A site that mixes acidic and basic side chains with exposed backbone and small nonpolar patches poses a chemical problem: a binder must displace water from polar groups and repay that cost with contacts of its own. Here such a site, on a bacterial DUF4258 domain-containing protein, was paired with a series of nanobody variants. All structures, and every gain, loss or lack of change in binding, were computed rather than measured.

Target sequence: MELPDQQAFIDRKARENIEHPDGTQMDGSRHAITEMIQDQLTRSEVETALADCEIIEDYPTTHRSLPDCLVLGRLPNTQPLHAVAAIDEARDRIFVVTIYRPSPKRWEHDWRTRKSLLS

Starting nanobody: QVQLQESGGGLVQPGGSLRLSCAASGFTSNVRQMSWVRQAPGEGREWVSSIYPRINRTYYADSVKGRFTIARDNVKNTLYLLMDSLKSDDTAVYYCARVLYDTGVISWGQGTQVTVSS

Computed backbone of the complex, before any changes:
Amino acid sequence: MELPDQQAFIDRKARENIEHPDGTQMDGSRHAITEMIQDQLTRSEVETALADCEIIEDYPTTHRSLPDCLVLGRLPNTQPLHAVAAIDEARDRIFVVTIYRPSPKRWEHDWRTRKSLLS
Amino acid sequence: QVQLQESGGGLVQPGGSLRLSCAASGFTSNVRQMSWVRQAPGEGREWVSSIYPRINRTYYADSVKGRFTIARDNVKNTLYLLMDSLKSDDTAVYYCARVLYDTGVISWGQGTQVTVSS
Repeated sequence: MELPDQQAFIDRKARENIEHPDGTQMDGSRHAITEMIQDQLTRSEVETALADCEIIEDYPTTHRSLPDCLVLGRLPNTQPLHAVAAIDEARDRIFVVTIYRPSPKRWEHDWRTRKSLLS
Repeated sequence: QVQLQESGGGLVQPGGSLRLSCAASGFTSNVRQMSWVRQAPGEGREWVSSIYPRINRTYYADSVKGRFTIARDNVKNTLYLLMDSLKSDDTAVYYCARVLYDTGVISWGQGTQVTVSS
């Protein structure tokens, strides 16, 4: 699946999940749920941010795992949100592996460009 | 150069209404999110409301739900905040904010003062 098709898949499933939030369109790992609670993020806030997100890094599989990507979205309060989303074509769903608020120590002000370590 | 300009603030009595406007001086079609944020004297900025044009969703802070309405006019490229049942706690400078898809950086307007006093 090429990058434009991956973006289209994520967009479709995340929007369908807003309309029918029953876990069949989008599901999350226990790690991602734990991160949401620790960061005081509601499910609704996260689902909204992901319904209009942008793939910023592509992680093609080199092992028999699902392809995943890093996406950037915006919470309702304008704060940035990063998530690692696995594309599960066989189950026709997104699986959220992890969620976090990006740190300005590691990301430029665009939240899509990694800060380089010197060298 | 694109700038955001707020207007429509003023002095109003408790229970009154105002409509704020935020106009962009240039046009762009890649708007991810537009928001209203307010700042009372001596306080930090408080998020008020947001709209996501692409997915047609609106969100409100609990403090304003049922009283404020966010709306966008795509033709005029203007964001509105309709404020009803105003309280003294709503007194603040109100800022418009915009996030584009490609930059990720928040653009801010200069603000418009809203004062709710009898």

Each candidate was built on the best design so far and compared with it. Mutations always refer to the binder, and target residues are identified as such.

The first candidate carried Q33E in CDR1, where the glutamine hydrogen-bonded to the backbone of target L75 and P76 and lay against T78. In predicted binding, the mutation made the binder far inferior to the start. No reliable pose emerged. Glutamate cannot donate hydrogen bonds as the amide does, and its charge probably suited this stretch of backbone poorly.

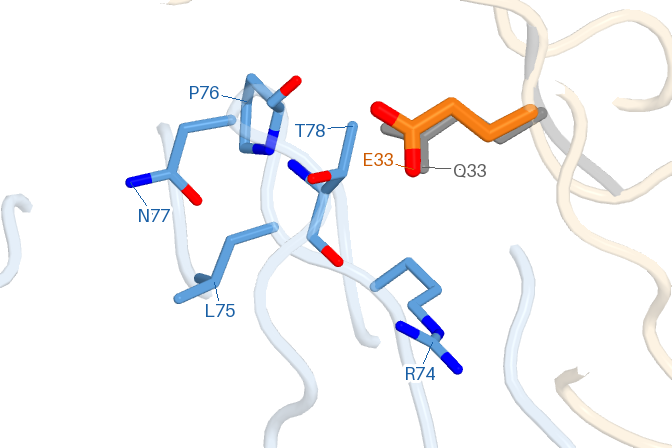
Q33E overlaid on the earlier pose near target R74 to T78, with the old side chain gray, the new one orange and target residues blue. Dashes in these pictures mark polar contacts in a single prediction; the text goes by what most predictions agree on, which may be fewer bonds.

S50D changed a CDR2 serine that hydrogen-bonded to the backbone of target P76. With this mutation, the binder was predicted to hold the target far more loosely. It could not be placed with confidence, perhaps because a carboxylate was costly to bury where a small hydroxyl had been.

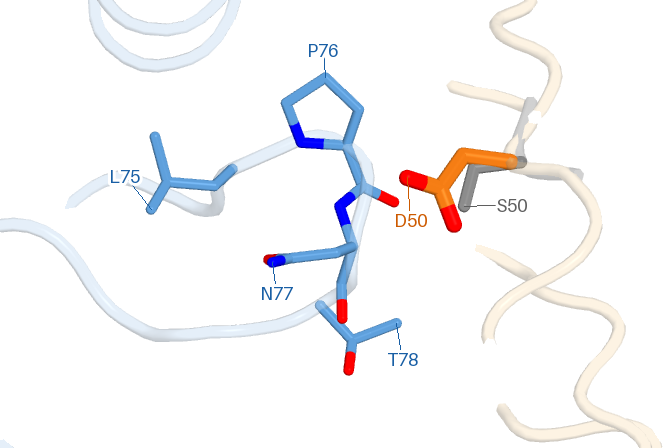
S50D overlaid on the earlier pose, beside target L75 to T78.

S50R replaced the same serine, and its bond to target P76, with a positive side chain. Modelled affinity fell sharply. Again the pose was uncertain. Since both charges fared badly, the position probably needed something small and neutral.

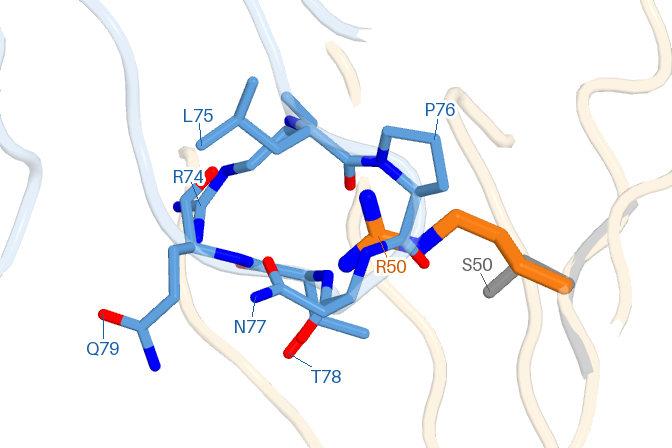
S50R overlaid on the earlier pose, beside target R74 to Q79.

Y52P removed a CDR2 tyrosine that rested on target T48 and P76 and hydrogen-bonded to the backbone of R74 and L75. Applied to the starting design, it strongly disfavored predicted binding. No dependable complex resulted. Proline probably left the tyrosine's space unfilled and may also have distorted the loop.

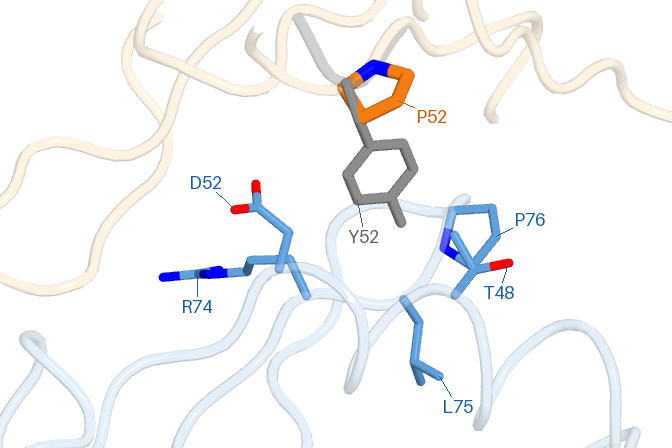
Y52P overlaid on the earlier pose, with target T48, D52 and R74 to P76.

Y101F and T103P were tried together in CDR3, where Y101 lay against target D52 and hydrogen-bonded to it, and T103 grazed target D110. Computed binding held steady, and neither was kept. F101 still met target D52, without the hydrogen bond, while P103 only brushed target D110 and R112. The tyrosine hydroxyl thus appeared dispensable.

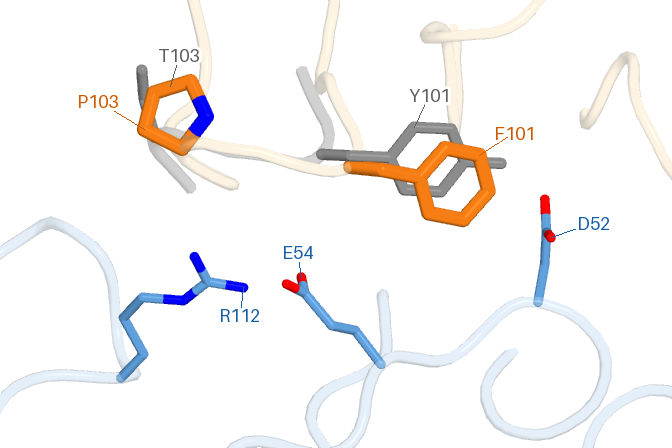
Y101F and T103P, with target D52, E54 and R112.

Y52M exchanged the tyrosine spanning target T48 and R74 to P76 for a flexible nonpolar chain. This left the binder on par with the start in predicted binding. M52 retained only the contact with target T48. Set beside the proline result, this suggested that a sizeable side chain or a compatible loop shape mattered more than the tyrosine's hydrogen bonds.

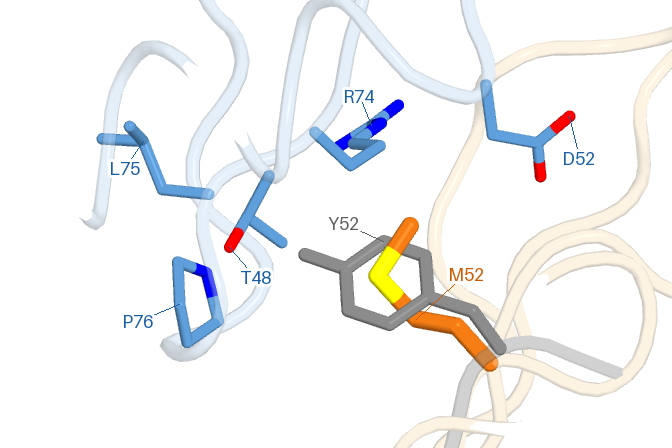
Y52M, with target T48, D52 and R74 to P76.

T103L altered the threonine that skimmed target D110. With leucine in place, the binder was expected to bind as before. L103 made the same marginal contact, so its extra nonpolar surface presumably found little to cover.

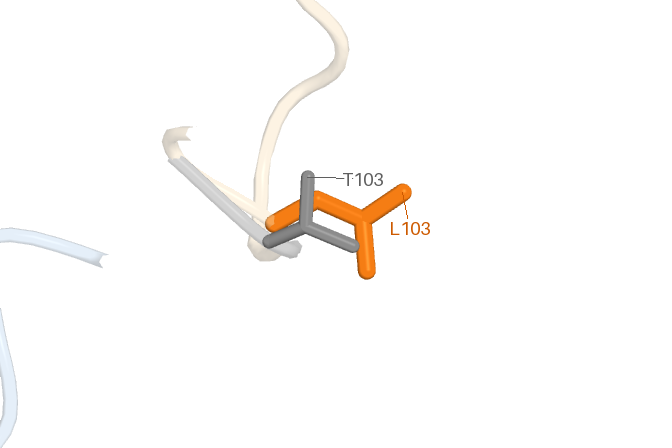
T103L, with no target residue close enough to be drawn.

The next candidate combined Q33T, at the glutamine bonded to the backbone of target L75 and P76, with V99Y, at a CDR3 valine touching target R74. Modelled affinity stayed about level. T33 lost the backbone bonds, Y99 reached target R74 and T78, and binder R32 gained a salt bridge to target D52. Gains may have offset losses, though neither mutation was tested alone.

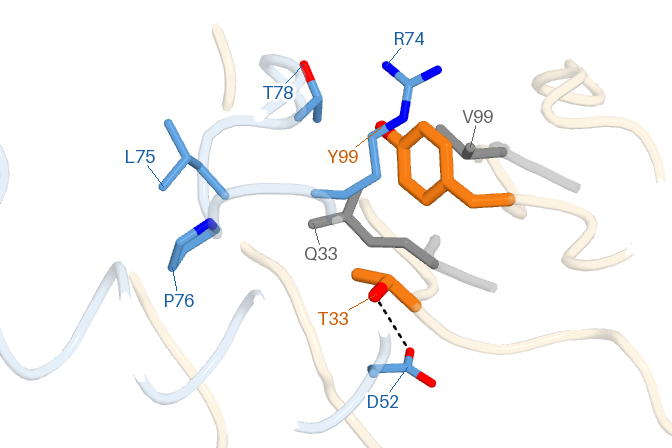
Q33T and V99Y, with target D52, R74, L75, P76 and T78.

Y52S shortened the tyrosine lying on target T48 and P76, while T103H changed the threonine near target D110. Together they heavily disfavored computed binding. The complex had no convincing pose. Lost bulk at binder position 52 was the likelier cause, since position 103 had tolerated other residues, but the histidine could not be excluded.

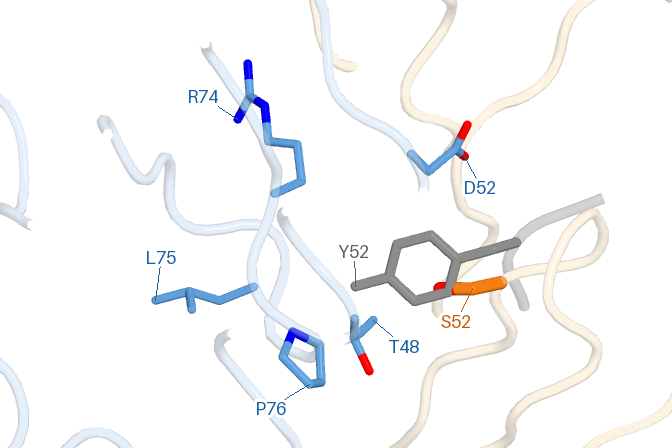
Y52S, with target T48, D52 and R74 to P76.

I55M was tried in CDR2, where isoleucine contacted target R15, A51 and D52. Predicted binding was essentially unchanged, and the start remained the best design so far. M55 kept target A51 and D52 but not R15, suggesting some latitude in the shape of this nonpolar side chain.

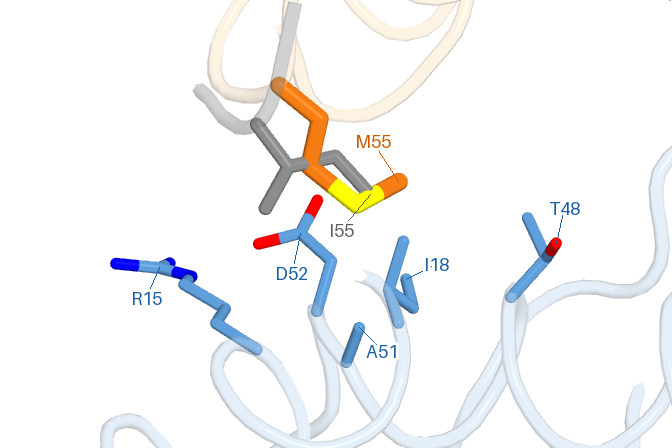
I55M, with target R15, I18, T48, A51 and D52.

I106Q replaced a CDR3 isoleucine in glancing contact with target R74 and T78. It made the binder superior in predicted binding and was carried forward. Q106 remained just as peripheral, while binder R32 lost contact with target R74, and binder Q33 with target P76 and T78. The contacts did not explain the improvement.

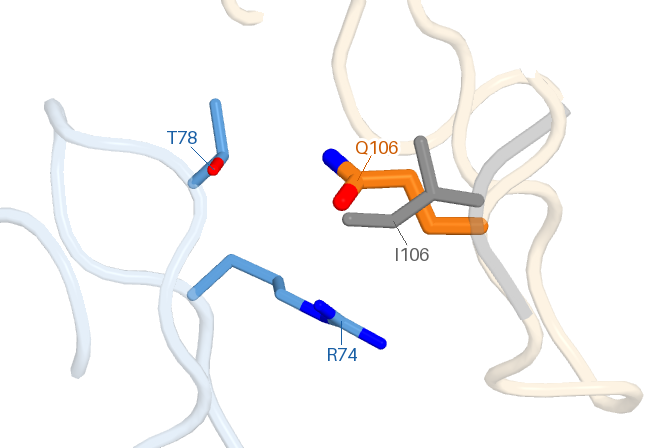
I106Q, with target R74 and T78.

R32E in CDR1 was paired with Y59L in CDR2. R32 had formed a salt bridge with target E54 and a hydrogen bond to the D52 backbone; Y59 had lain on target T48 and P76, hydrogen-bonding to T48. The candidate was predicted to bind more loosely and was dropped. E32 sat close to the like-charged target D52, and L59 kept the packing without the hydrogen bond. Repulsion, the missing hydroxyl or both could have been responsible.

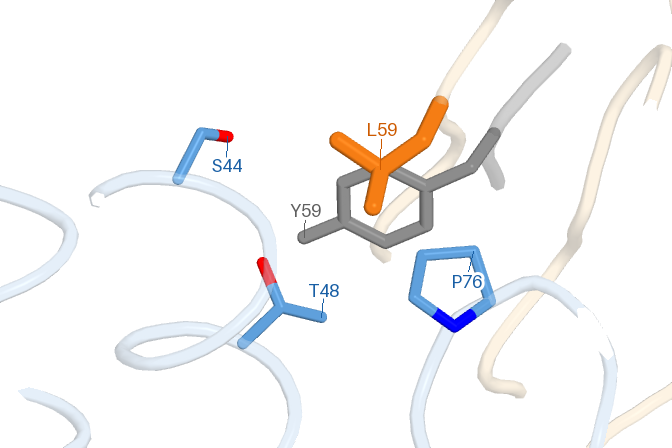
Y59L, with target S44, T48 and P76.

T58I changed a CDR2 residue with no consistent target contact, and the accompanying Y101S removed the tyrosine bonded to target D52. Modelled affinity rose, and both mutations joined I106Q. I58 still made no stable contact, and S101 only grazed target E54. Binder R32 gave up its salt bridge to that residue and settled against target D52, C53 and R74. The smaller serine may have made room for this shift, but neither mutation could be credited alone.

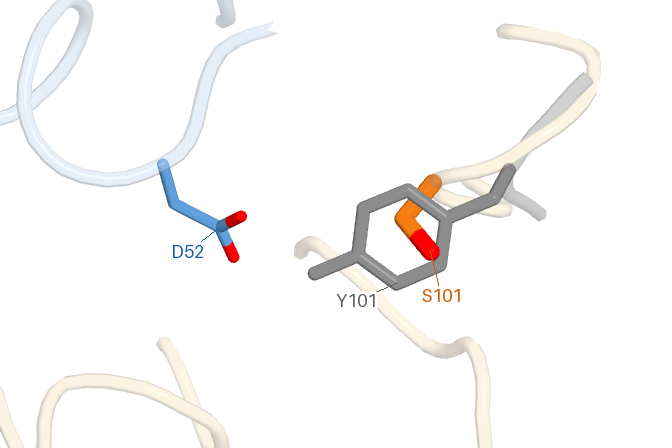
Y101S, with target D52.

R57H replaced a CDR2 arginine that formed a salt bridge with target E19. Applied to the best design so far, it disfavored predicted binding. H57 leaned on target I18 instead, and binder Y59 gained a hydrogen bond to target S44. These contacts apparently did not make up for arginine's reach and charge.

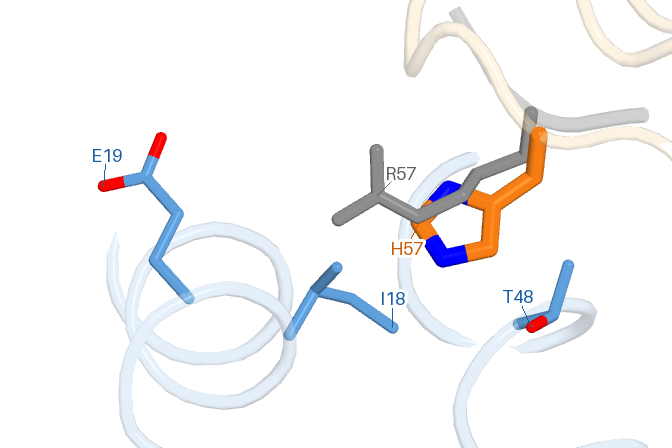
R57H, with target I18, E19 and T48.

V99K was tried at the valine resting against target R74. Computed binding dropped steeply. No trustworthy pose was found. Because the larger tyrosine had been tolerated here alongside Q33T, positive charge next to target R74 was a more plausible cause than size.

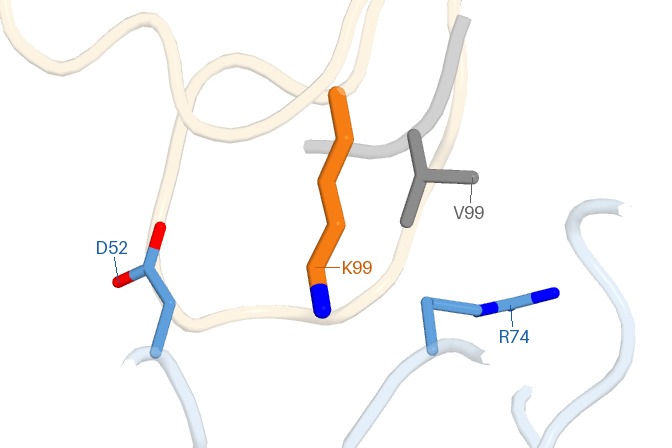
V99K overlaid on the earlier pose, near target D52 and R74.

D102L changed a CDR3 aspartate whose backbone hydrogen-bonded to target R112. In predicted binding, the candidate surpassed the best design so far and took its place. L102 nestled against target C53, E54, L72 and R74, and its backbone now bonded to R74. Binder R32 traded its earlier contacts for a salt bridge with target D52, and binder Y59 gained hydrogen bonds to target S44. The benefit could have come from covering a nonpolar patch, removing a negative charge near acidic target residues, or both.

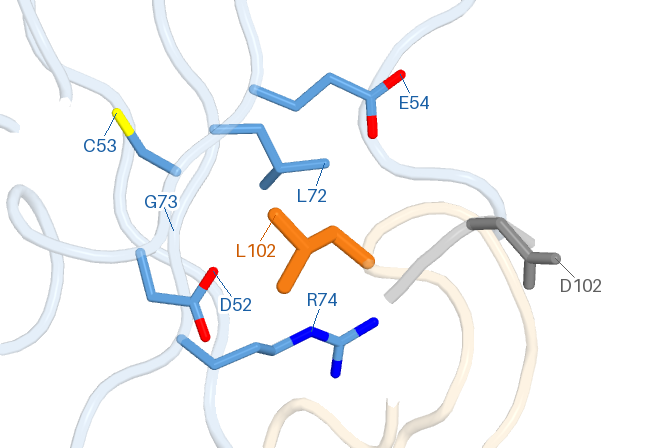
D102L, with the old binder overlaid on the new pose, near target D52 to E54 and L72 to R74.

L102G removed that leucine from target C53, E54, L72 and R74, while T103L replaced a threonine now lying against target D110 and R112. The candidate was expected to bind much as before and was not adopted. The G102 backbone bonded to target E54, L103 only skimmed target D110 and R112, and binder V99 and V105 gained contacts with target R74 and D110, respectively. Either these adjustments compensated, or losing the aspartate had mattered more than gaining the leucine.

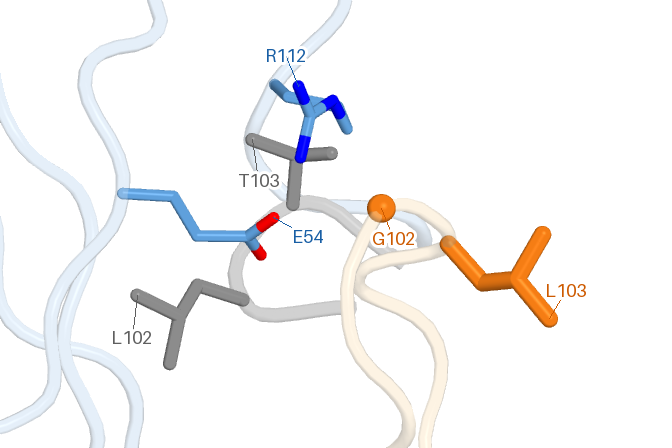
L102G and T103L, with the old binder overlaid on the new pose, near target E54 and R112.

S50D was tested again in the updated design, where the serine both touched target P76 and bonded to its backbone. Modelled affinity again fell sharply. The binder could not be positioned reliably, suggesting that changes elsewhere had not eased the constraint on this serine.

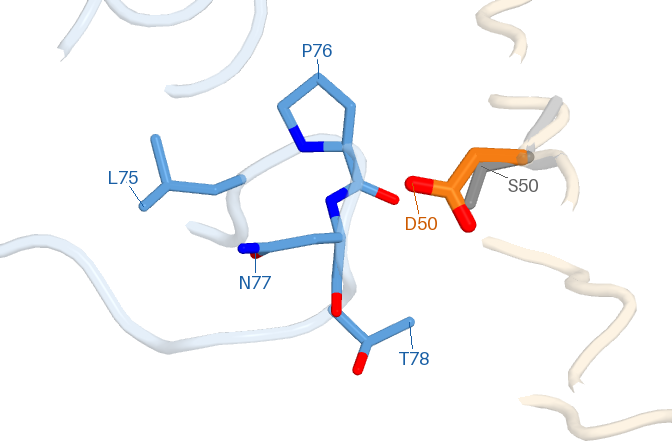
S50D overlaid on the preceding best design's pose, beside target L75 to T78.

R32I removed the arginine's salt bridge with target D52. The mutation was about neutral for predicted binding and was not kept. I32 lay against target D52, and small contact changes appeared elsewhere, including one between binder L102 and target G73. Positive charge therefore seemed optional at binder position 32.

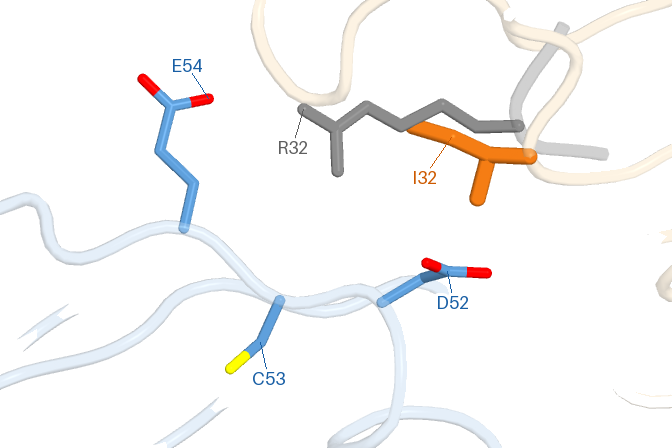
R32I, with target D52, C53 and E54.

The best design overall carried T58I, Y101S, D102L and I106Q. Its interface was modelled with confidence, and it was predicted to bind far better than the start.

Final sequence: QVQLQESGGGLVQPGGSLRLSCAASGFTSNVRQMSWVRQAPGEGREWVSSIYPRINRIYYADSVKGRFTIARDNVKNTLYLLMDSLKSDDTAVYYCARVLSLTGVQSWGQGTQVTVSS

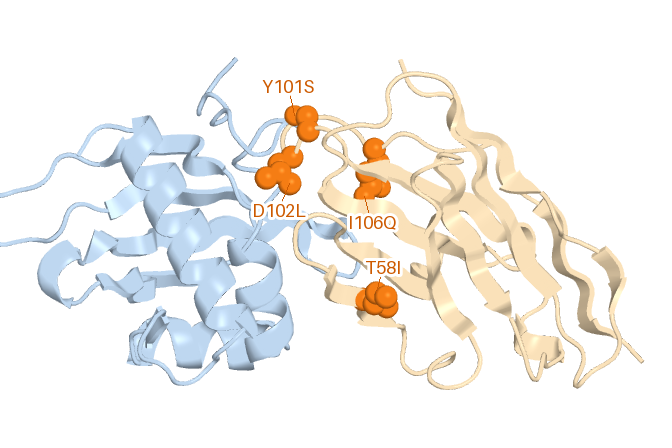
The final complex, with the target pale blue, the binder pale orange and side chains that differ from the start as orange spheres.

Taken together, the predictions favored uncharged partners for the target segment from R74 to T78, which was held by binder Q33, framework W47, S50 and Y52. Position 50 did best as a small serine, and position 52 with a substantial side chain, either tyrosine or methionine. Charged residues at 50, glutamate at 33, lysine at 99, and proline or probably serine at 52 were the changes most to be avoided. Along the target helices, the favored binder kept a nonpolar residue at 55, arginine rather than histidine at 57, and tyrosine at 59, although that tyrosine's contribution was never isolated.

Near target D52 and E54, the predictions favored keeping acidic side chains away. Binder position 32 accepted arginine or isoleucine, with glutamate suspect, and position 102 preferred leucine to aspartate, with glycine comparable to leucine when paired with T103L. Position 103 was fairly permissive. Glutamine at 106 and the pairing of I58 with S101 were also favored despite making little direct contact, so the residues that improved predicted binding were not confined to those that carried the interface.